Student: The target is a bacterial pyridoxamine 5'-phosphate oxidase N-terminal domain-containing protein.

Target sequence: MDSPEHDVSPVGLRGSPAVTNSGGGRDDTRVRPLWRMPMNRRQQIQLSPDEQAAFFRERKKAALATIDKDGFPHVVAMNYFARDGAFYMTSYGKAQKVVNIRRNPKVALMVESGDTYAELRGAMIRGHCEILEGLDAVKAAFESRAEAQSNPSPAQPGAVASAPKRVVLKIVPEKVISWDHRKLGGKY

Starting minibinder: MIKFTDEEKAHLFDILENLYGAAENMLFRVQQSPEPNSPDGKARKAALQKEMADLEAIMEKVDDS

Here is the predicted structure of the unmutated complex.
Amino acid sequence: MDSPEHDVSPVGLRGSPAVTNSGGGRDDTRVRPLWRMPMNRRQQIQLSPDEQAAFFRERKKAALATIDKDGFPHVVAMNYFARDGAFYMTSYGKAQKVVNIRRNPKVALMVESGDTYAELRGAMIRGHCEILEGLDAVKAAFESRAEAQSNPSPAQPGAVASAPKRVVLKIVPEKVISWDHRKLGGKY
Amino acid sequence: MIKFTDEEKAHLFDILENLYGAAENMLFRVQQSPEPNSPDGKARKAALQKEMADLEAIMEKVDDS
């Protein structure tokens, strides 16, 4: 016995809109935890493409998951910036996260915000990482950061000066799942 | 002289870069505070910039070791 109900389309970073008007949720005025929320309500709280872009420009930190040599996840906190639908980070080329990406470019990111249930926002991103080598790539990434962030962090001279030892990690999303609990209107 | 394996260096870079990123985020928060250019604001920014520079220097030593 198996037949799951109609599967409603996910929202992607490349401008797939949140699915609106999907099959109805139940009329329920009580607050419900996210894990009990009907499928169509979860889609209704997704960030629109413009909201995703603004959210990613506003945030500066993500959890980055990479795959180690034994197939286990390796997770580190990274500062990033977002531009043109991709996520960018700099790193020493010899760092373990880069060693992992050179072996297997599949990565995941999580970006999130909020201290209370009613204010939670976030995204889970799955994609591939491209490694951009060399001084010009690192300098271009710092210039791009200054243009891309809503409130940019200043570039640090030491990081630019060490560019030959650094790489740029460009993460190209393939799937994005997002949520904004402020769209629940106080109905949990 | 302590010598690190390549694998040990790789993990050290992850750790040191995490610390660097945390300092960078705090520097940004100080810059967004009400009086970032007061004597206290300038002192906090200078301390964080020094920490970031020290972490860069440590990463260079790890790379060379």
């Amino acid at each position: 016995m198996d037949s799951p109900e109609h599967d409603v389309s996910p929202v992607g970073l490349r401008g797939s809109p949140a699915v609106t008007n999907s099959g109805g949720g139940r009329d329920d005025t009580r607050v419900r935890p996210l894990w009990r929320m009907p499928m169509n309500r979860r889609q209704q709280i997704q960030l629109s493409p413009d909201e995703q872009a603004a959210f990613f420009r506003e945030r500066k930190k993500a959890a980055l998951a990479t795959i180690d040599k034994d197939g286990f996840p390796h997770v580190v906190a990274m500062n990033y910036f977002a531009r043109d639908g991709a996520f960018y980070m700099t790193s020493y080329g010899k760092a373990q996260k880069v060693v992992n990406i050179r072996r297997n470019p599949k990565v995941a990111l999580m970006v999130e915000s909020g201290d209370t249930y009613a204010e939670l926002r976030g995204a889970m991103i799955r994609g591939h990482c491209e490694i951009l080598e060399g001084l010009d790539a690192v300098k271009a990434a710092f210039e791009s950061r200054a243009e891309a962030q809503s409130n940019p962090s200043p570039a640090q001279p030491g990081a630019v000066a060490s560019a030959p030892k650094r790489v740029v990690l460009k993460i190209v999303p393939e799937k994005v799942i997002s949520w904004d609990h402020r769209k629940l209107g106080g109905k949990y | 002289m302590i010598k690190f394996t390549d694998e040990e260096k790789a993990h050290l870079f992850d750790i040191l870069e995490n610390l660097y990123g945390a300092a960078e985020n705090m520097l940004f928060r100080v810059q967004q505070s009400p009086e970032p250019n007061s004597p206290d604001g300038k002192a906090r920014k200078a301390a964080l910039q020094k920490e970031m520079a020290d972490l860069e220097a440590i990463m260079e030593k790890v790379d060379d070791s």

Tutor: Every structure and change in binding here is a computational prediction, not a measurement.

Student: What does M52K/D64E do to the starting binder?

Tutor: Predicted affinity falls. In the binder's second helix, M52 rests against target Q156 and D64 forms a salt bridge with target K165. Neither replacement keeps a steady contact, even though glutamate preserves the negative charge. The starting design remains the current lead.

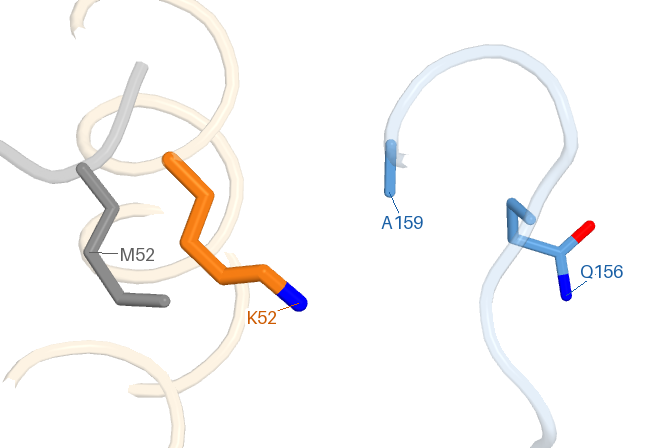
M52K near target Q156 and A159, with the old side chain gray, the new one orange and target residues blue. Here and below, any dashes link polar atoms that lie close in one sampled model; the discussion ignores those that don't recur across predictions.

Student: And Q32Y/A53L?

Tutor: This variant ranks higher and becomes the current lead. In the first helix, Y32 trades glutamine's hydrogen bond to target N151 for packing against it, and hydrogen-bonds to the backbone of target P152. L53 reaches target P157, which alanine does not. Binder Y20 and E24 also gain hydrogen bonds to this loop. Its prolines plausibly suit larger, less polar side chains, though neither mutation can be credited alone.

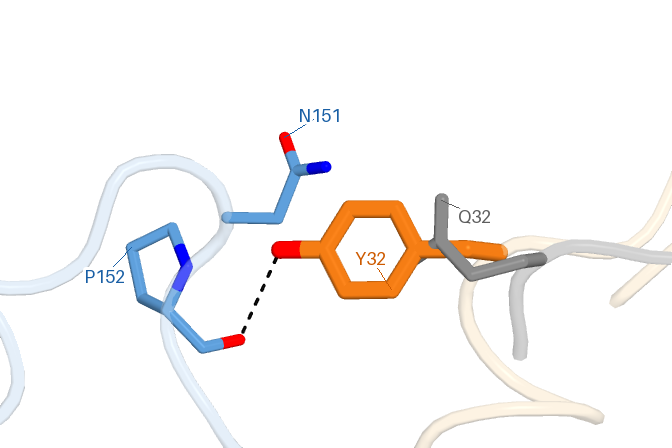
Q32Y beside target N151 and P152.

Student: What happens with H11R/L53A on that background?

Tutor: It is expected to reduce affinity. Arginine only grazes target Q96, where histidine nestles against it. Restoring alanine at 53 removes the contact with target P157, and binder Y20 and Q49 lose their hold on that loop too. L53 may help support its neighbors.

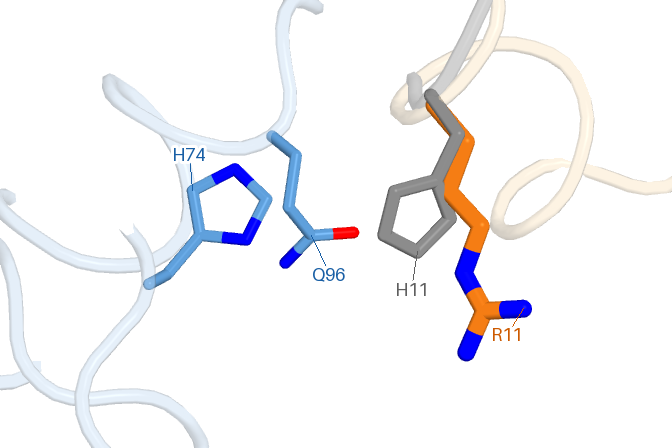
H11R with target H74 and Q96.

Student: How about D14E/A22V?

Tutor: Predicted affinity falls sharply. Binder D14 hydrogen-bonds to target H74 and the backbone of Q96 and K97, and forms a salt bridge with K97. The longer glutamate keeps all but the H74 bond, while binder E17 loses its links to target S91 and K97. Position 22 makes no steady contact either way. I suspect the site is sized for aspartate, though valine could contribute.

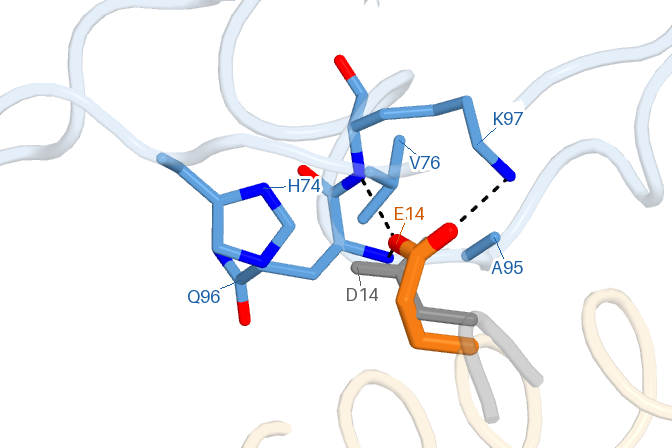
D14E among target H74, V76, A95, Q96 and K97.

Student: What about D14L/N25W?

Tutor: This is expected to be a much weaker binder. No reliable binding arrangement emerges, so the new contacts are unknown. Leucine is close to aspartate in shape but cannot accept its hydrogen bonds, and bulky tryptophan replaces the asparagine that bonds to target N79. Either could be costly.

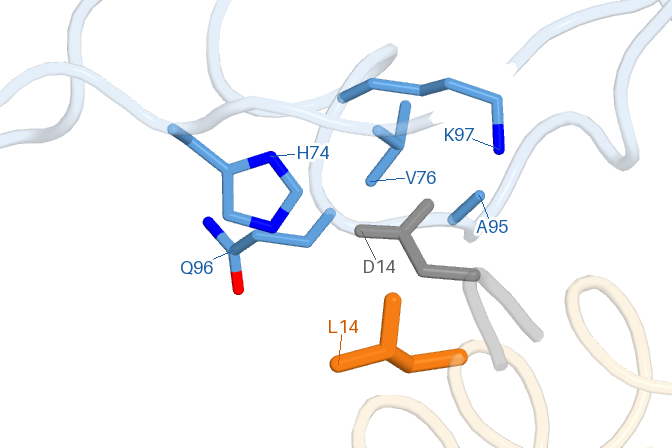
D14L with target H74, V76, A95, Q96 and K97.

Student: And A10G/D14A?

Tutor: It ranks far lower, again with the binder's placement uncertain. Alanine removes the carboxylate at 14. Glycine removes the methyl group of A10, which lies against target Q96, and tends to loosen a helix. All three D14 substitutions fare badly, suggesting an anchor, although each comes with another mutation.

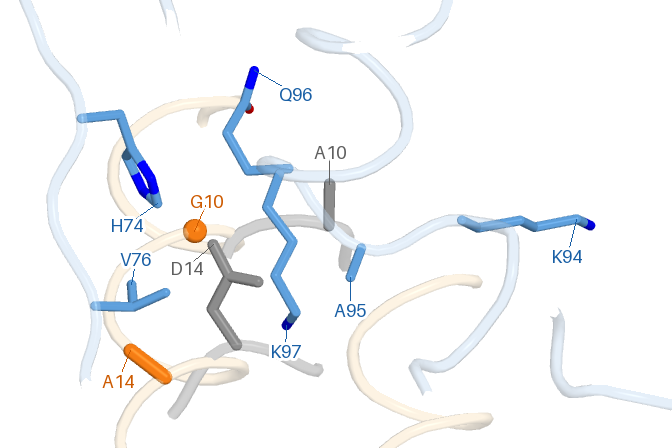
D14A and A10G near target H74, V76, K94, A95, Q96 and K97.

Student: What comes of Y20W/E24Y?

Tutor: A large fall in predicted affinity. Binder Y20 lies against target Q156 and bonds to the P157 backbone, whereas tryptophan meets target F142 instead. Y24 hydrogen-bonds to target S153 and Q156, but gives up glutamate's salt bridge with R145 and bond to N79. Binder E17 loses contacts as well, so the added bulk may unseat the first helix.

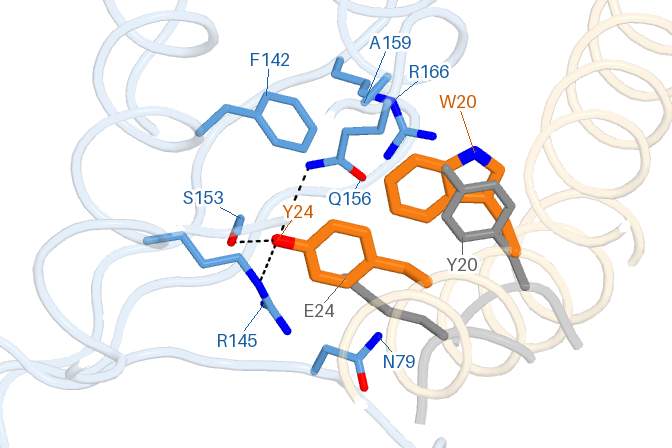
E24Y and Y20W amid target N79, F142, R145, S153, Q156, A159 and R166.

Student: How does F13K/Q31K fare?

Tutor: It is expected to reduce affinity greatly, and the model cannot settle on a complex. Binder F13 sits against target Y92, K94 and A95, while Q31 only brushes target P152 and P154. Replacing that ring with a positive charge beside K94 seems the likelier problem.

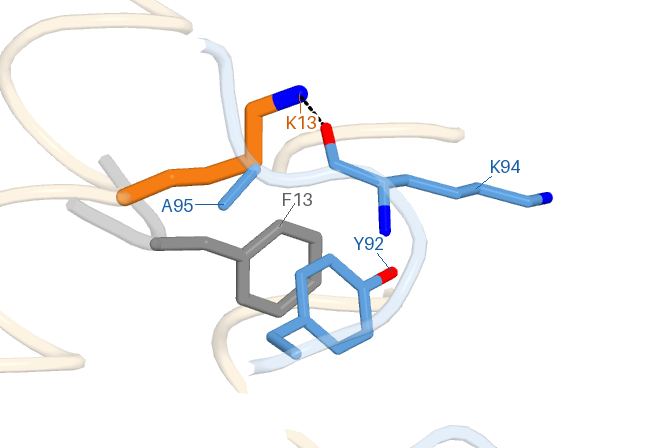
F13K beside target Y92, K94 and A95.

Student: And Y20S/E24Y?

Tutor: The variant ranks lower than the current lead. Serine makes no steady contact where Y20 holds the target's Q156 and P157. Y24 leans on target P154 and Q156, without glutamate's polar links. The drop is smaller than with Y20W/E24Y, so tryptophan appears harder to accommodate than serine alongside Y24.

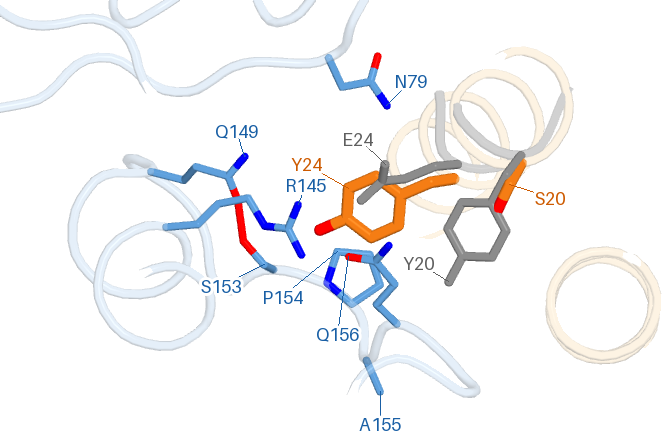
E24Y and Y20S with target N79, R145, Q149, S153, P154, A155 and Q156.

Student: What does A10K/F28Y give?

Tutor: Predicted affinity falls steeply. Y28 keeps phenylalanine's contacts with target K60, N151 and P154 and adds a hydrogen bond to N151. K10 reaches target V99, but the backbone hydrogen bond between position 10 and target Q96 disappears. That close approach may need a small residue, though the contacts hardly explain so large a drop.

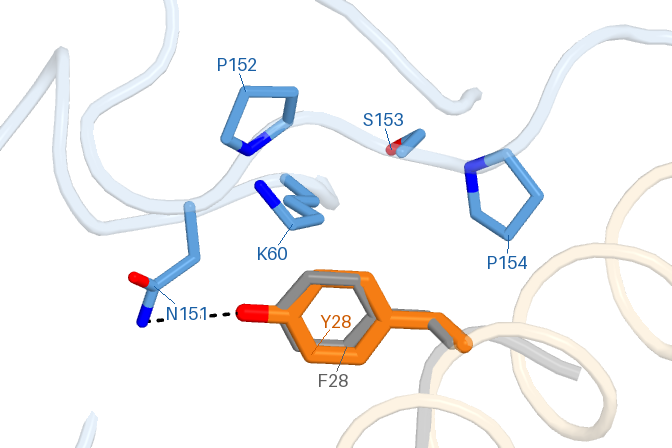
F28Y with target K60, N151, P152, S153 and P154.

Student: And E17R/F28Y?

Tutor: It is expected to be a weaker binder, and it docks differently. Binder E17 forms salt bridges with target K97 and R166 and hydrogen bonds to S91 and the Y92 backbone. Arginine instead meets target K94, Q96 and V99, while Y28 moves to target K61 and A77 through N79. Reversing the charge in a positive site probably drives the shift.

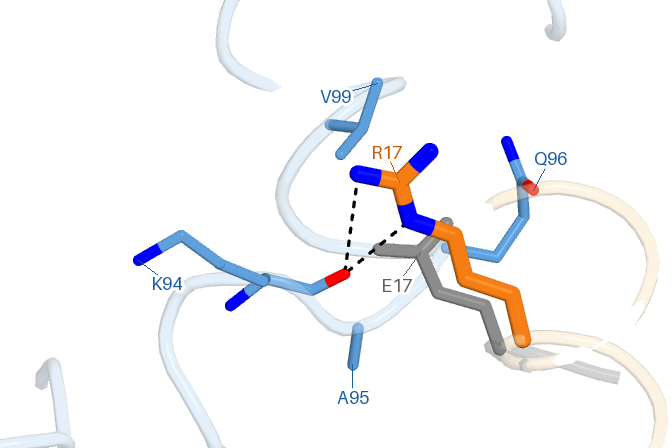
E17R near target K94, A95, Q96 and V99, with the old binder overlaid on the new pose.

Student: What about E7L/D63N?

Tutor: Predicted affinity goes down. Position 7 is marginal to the interface with either residue. N63 still touches target K94 and K165, and its backbone bonds to K94, but the neutral amide cannot keep aspartate's salt bridges to those lysines. The missing charge is a plausible cause.

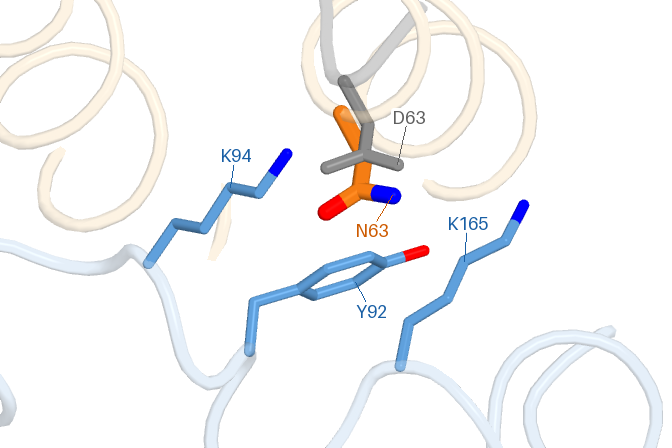
D63N with target Y92, K94 and K165.

Student: How does N18H/Y32L compare?

Tutor: It ranks much lower. Histidine, like asparagine, only skims target A77. L32 stays against target N151 but has no hydroxyl to bond to the P152 backbone. Binder E17 and Y20 also lose contacts, so the effect may spread along the helix.

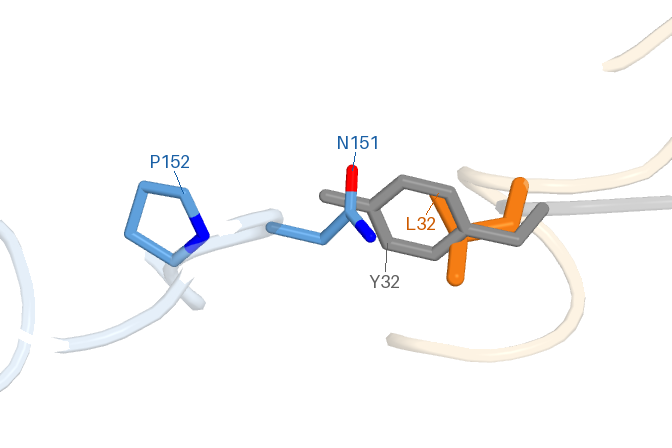
Y32L beside target N151 and P152.

Student: And G21Q/M59W?

Tutor: These mutations are expected to reduce affinity. Binder G21 bonds to target N79 through its backbone, while glutamine bonds to the target backbone at N79 and T90. W59 keeps methionine's contact with target Y92 and adds K165. However, binder F13, D14 and E17 each lose a contact, so the larger side chains may displace better interactions.

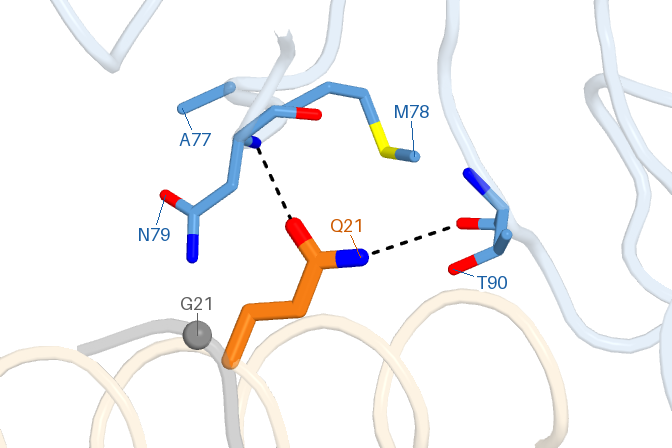
G21Q near target A77, M78, N79 and T90.

Student: What happens with N18E/F28D?

Tutor: Predicted affinity rises, making this the current lead. Where asparagine scarcely reaches the target, E18 lies against V76 and hydrogen-bonds to the A77 backbone. D28 gives up phenylalanine's contact with target N151, keeps P154 and gains a salt bridge with K60. Both acids seem suited to this lysine-rich face, though their contributions cannot be separated.

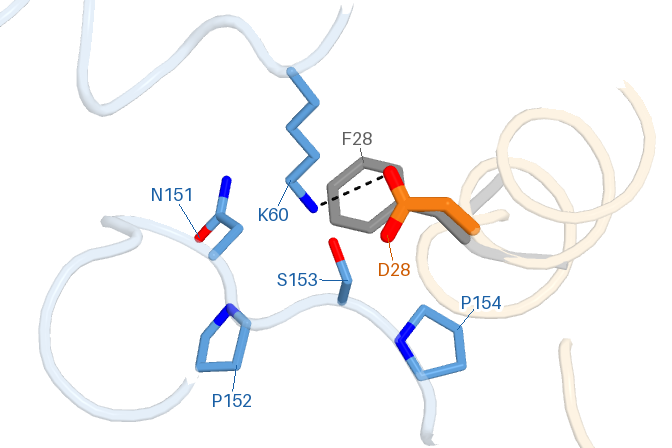
F28D with target K60, N151, P152, S153 and P154.

Student: Which design is best overall?

Tutor: The one carrying N18E/F28D/Q32Y/A53L. It ranks far higher than the start, and its interface is predicted with confidence.

Final minibinder: MIKFTDEEKAHLFDILEELYGAAENMLDRVQYSPEPNSPDGKARKAALQKEMLDLEAIMEKVDDS

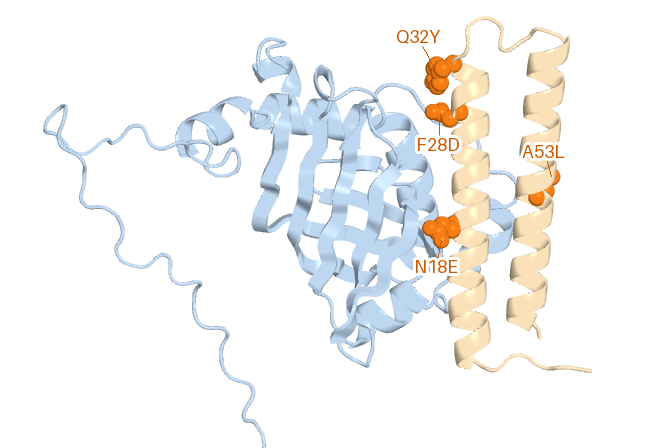
The final complex, with the target pale blue, the binder pale orange and side chains that differ from the start as orange spheres.

Student: So what does this target want from a binder?

Tutor: The predictions favor acidic side chains facing its positive charges, with the caution that every variant changes two residues. On the first helix, D14 and E17 appear central, meeting target K97 and nearby backbone groups. E24 pairs with target R145, D28 with K60, and E18 bonds to the A77 backbone. On the second helix, E56 meets target R166, while E60, D63 and D64 gather around K165, with D63 also reaching K94.

They also favor F13 against target Y92, with Y20, Y32 and L53 along the target loop from N151 to P157, where the tyrosines offer both rings and hydrogen bonds. A10 and G21 seem best left small, since their backbones bond to the target.

Avoid positive charges at binder positions 10, 13 and 17, replacing D14 even with glutamate, neutralizing E24 or D63, and adding bulk that gains local contacts at the expense of those around D14 and E17.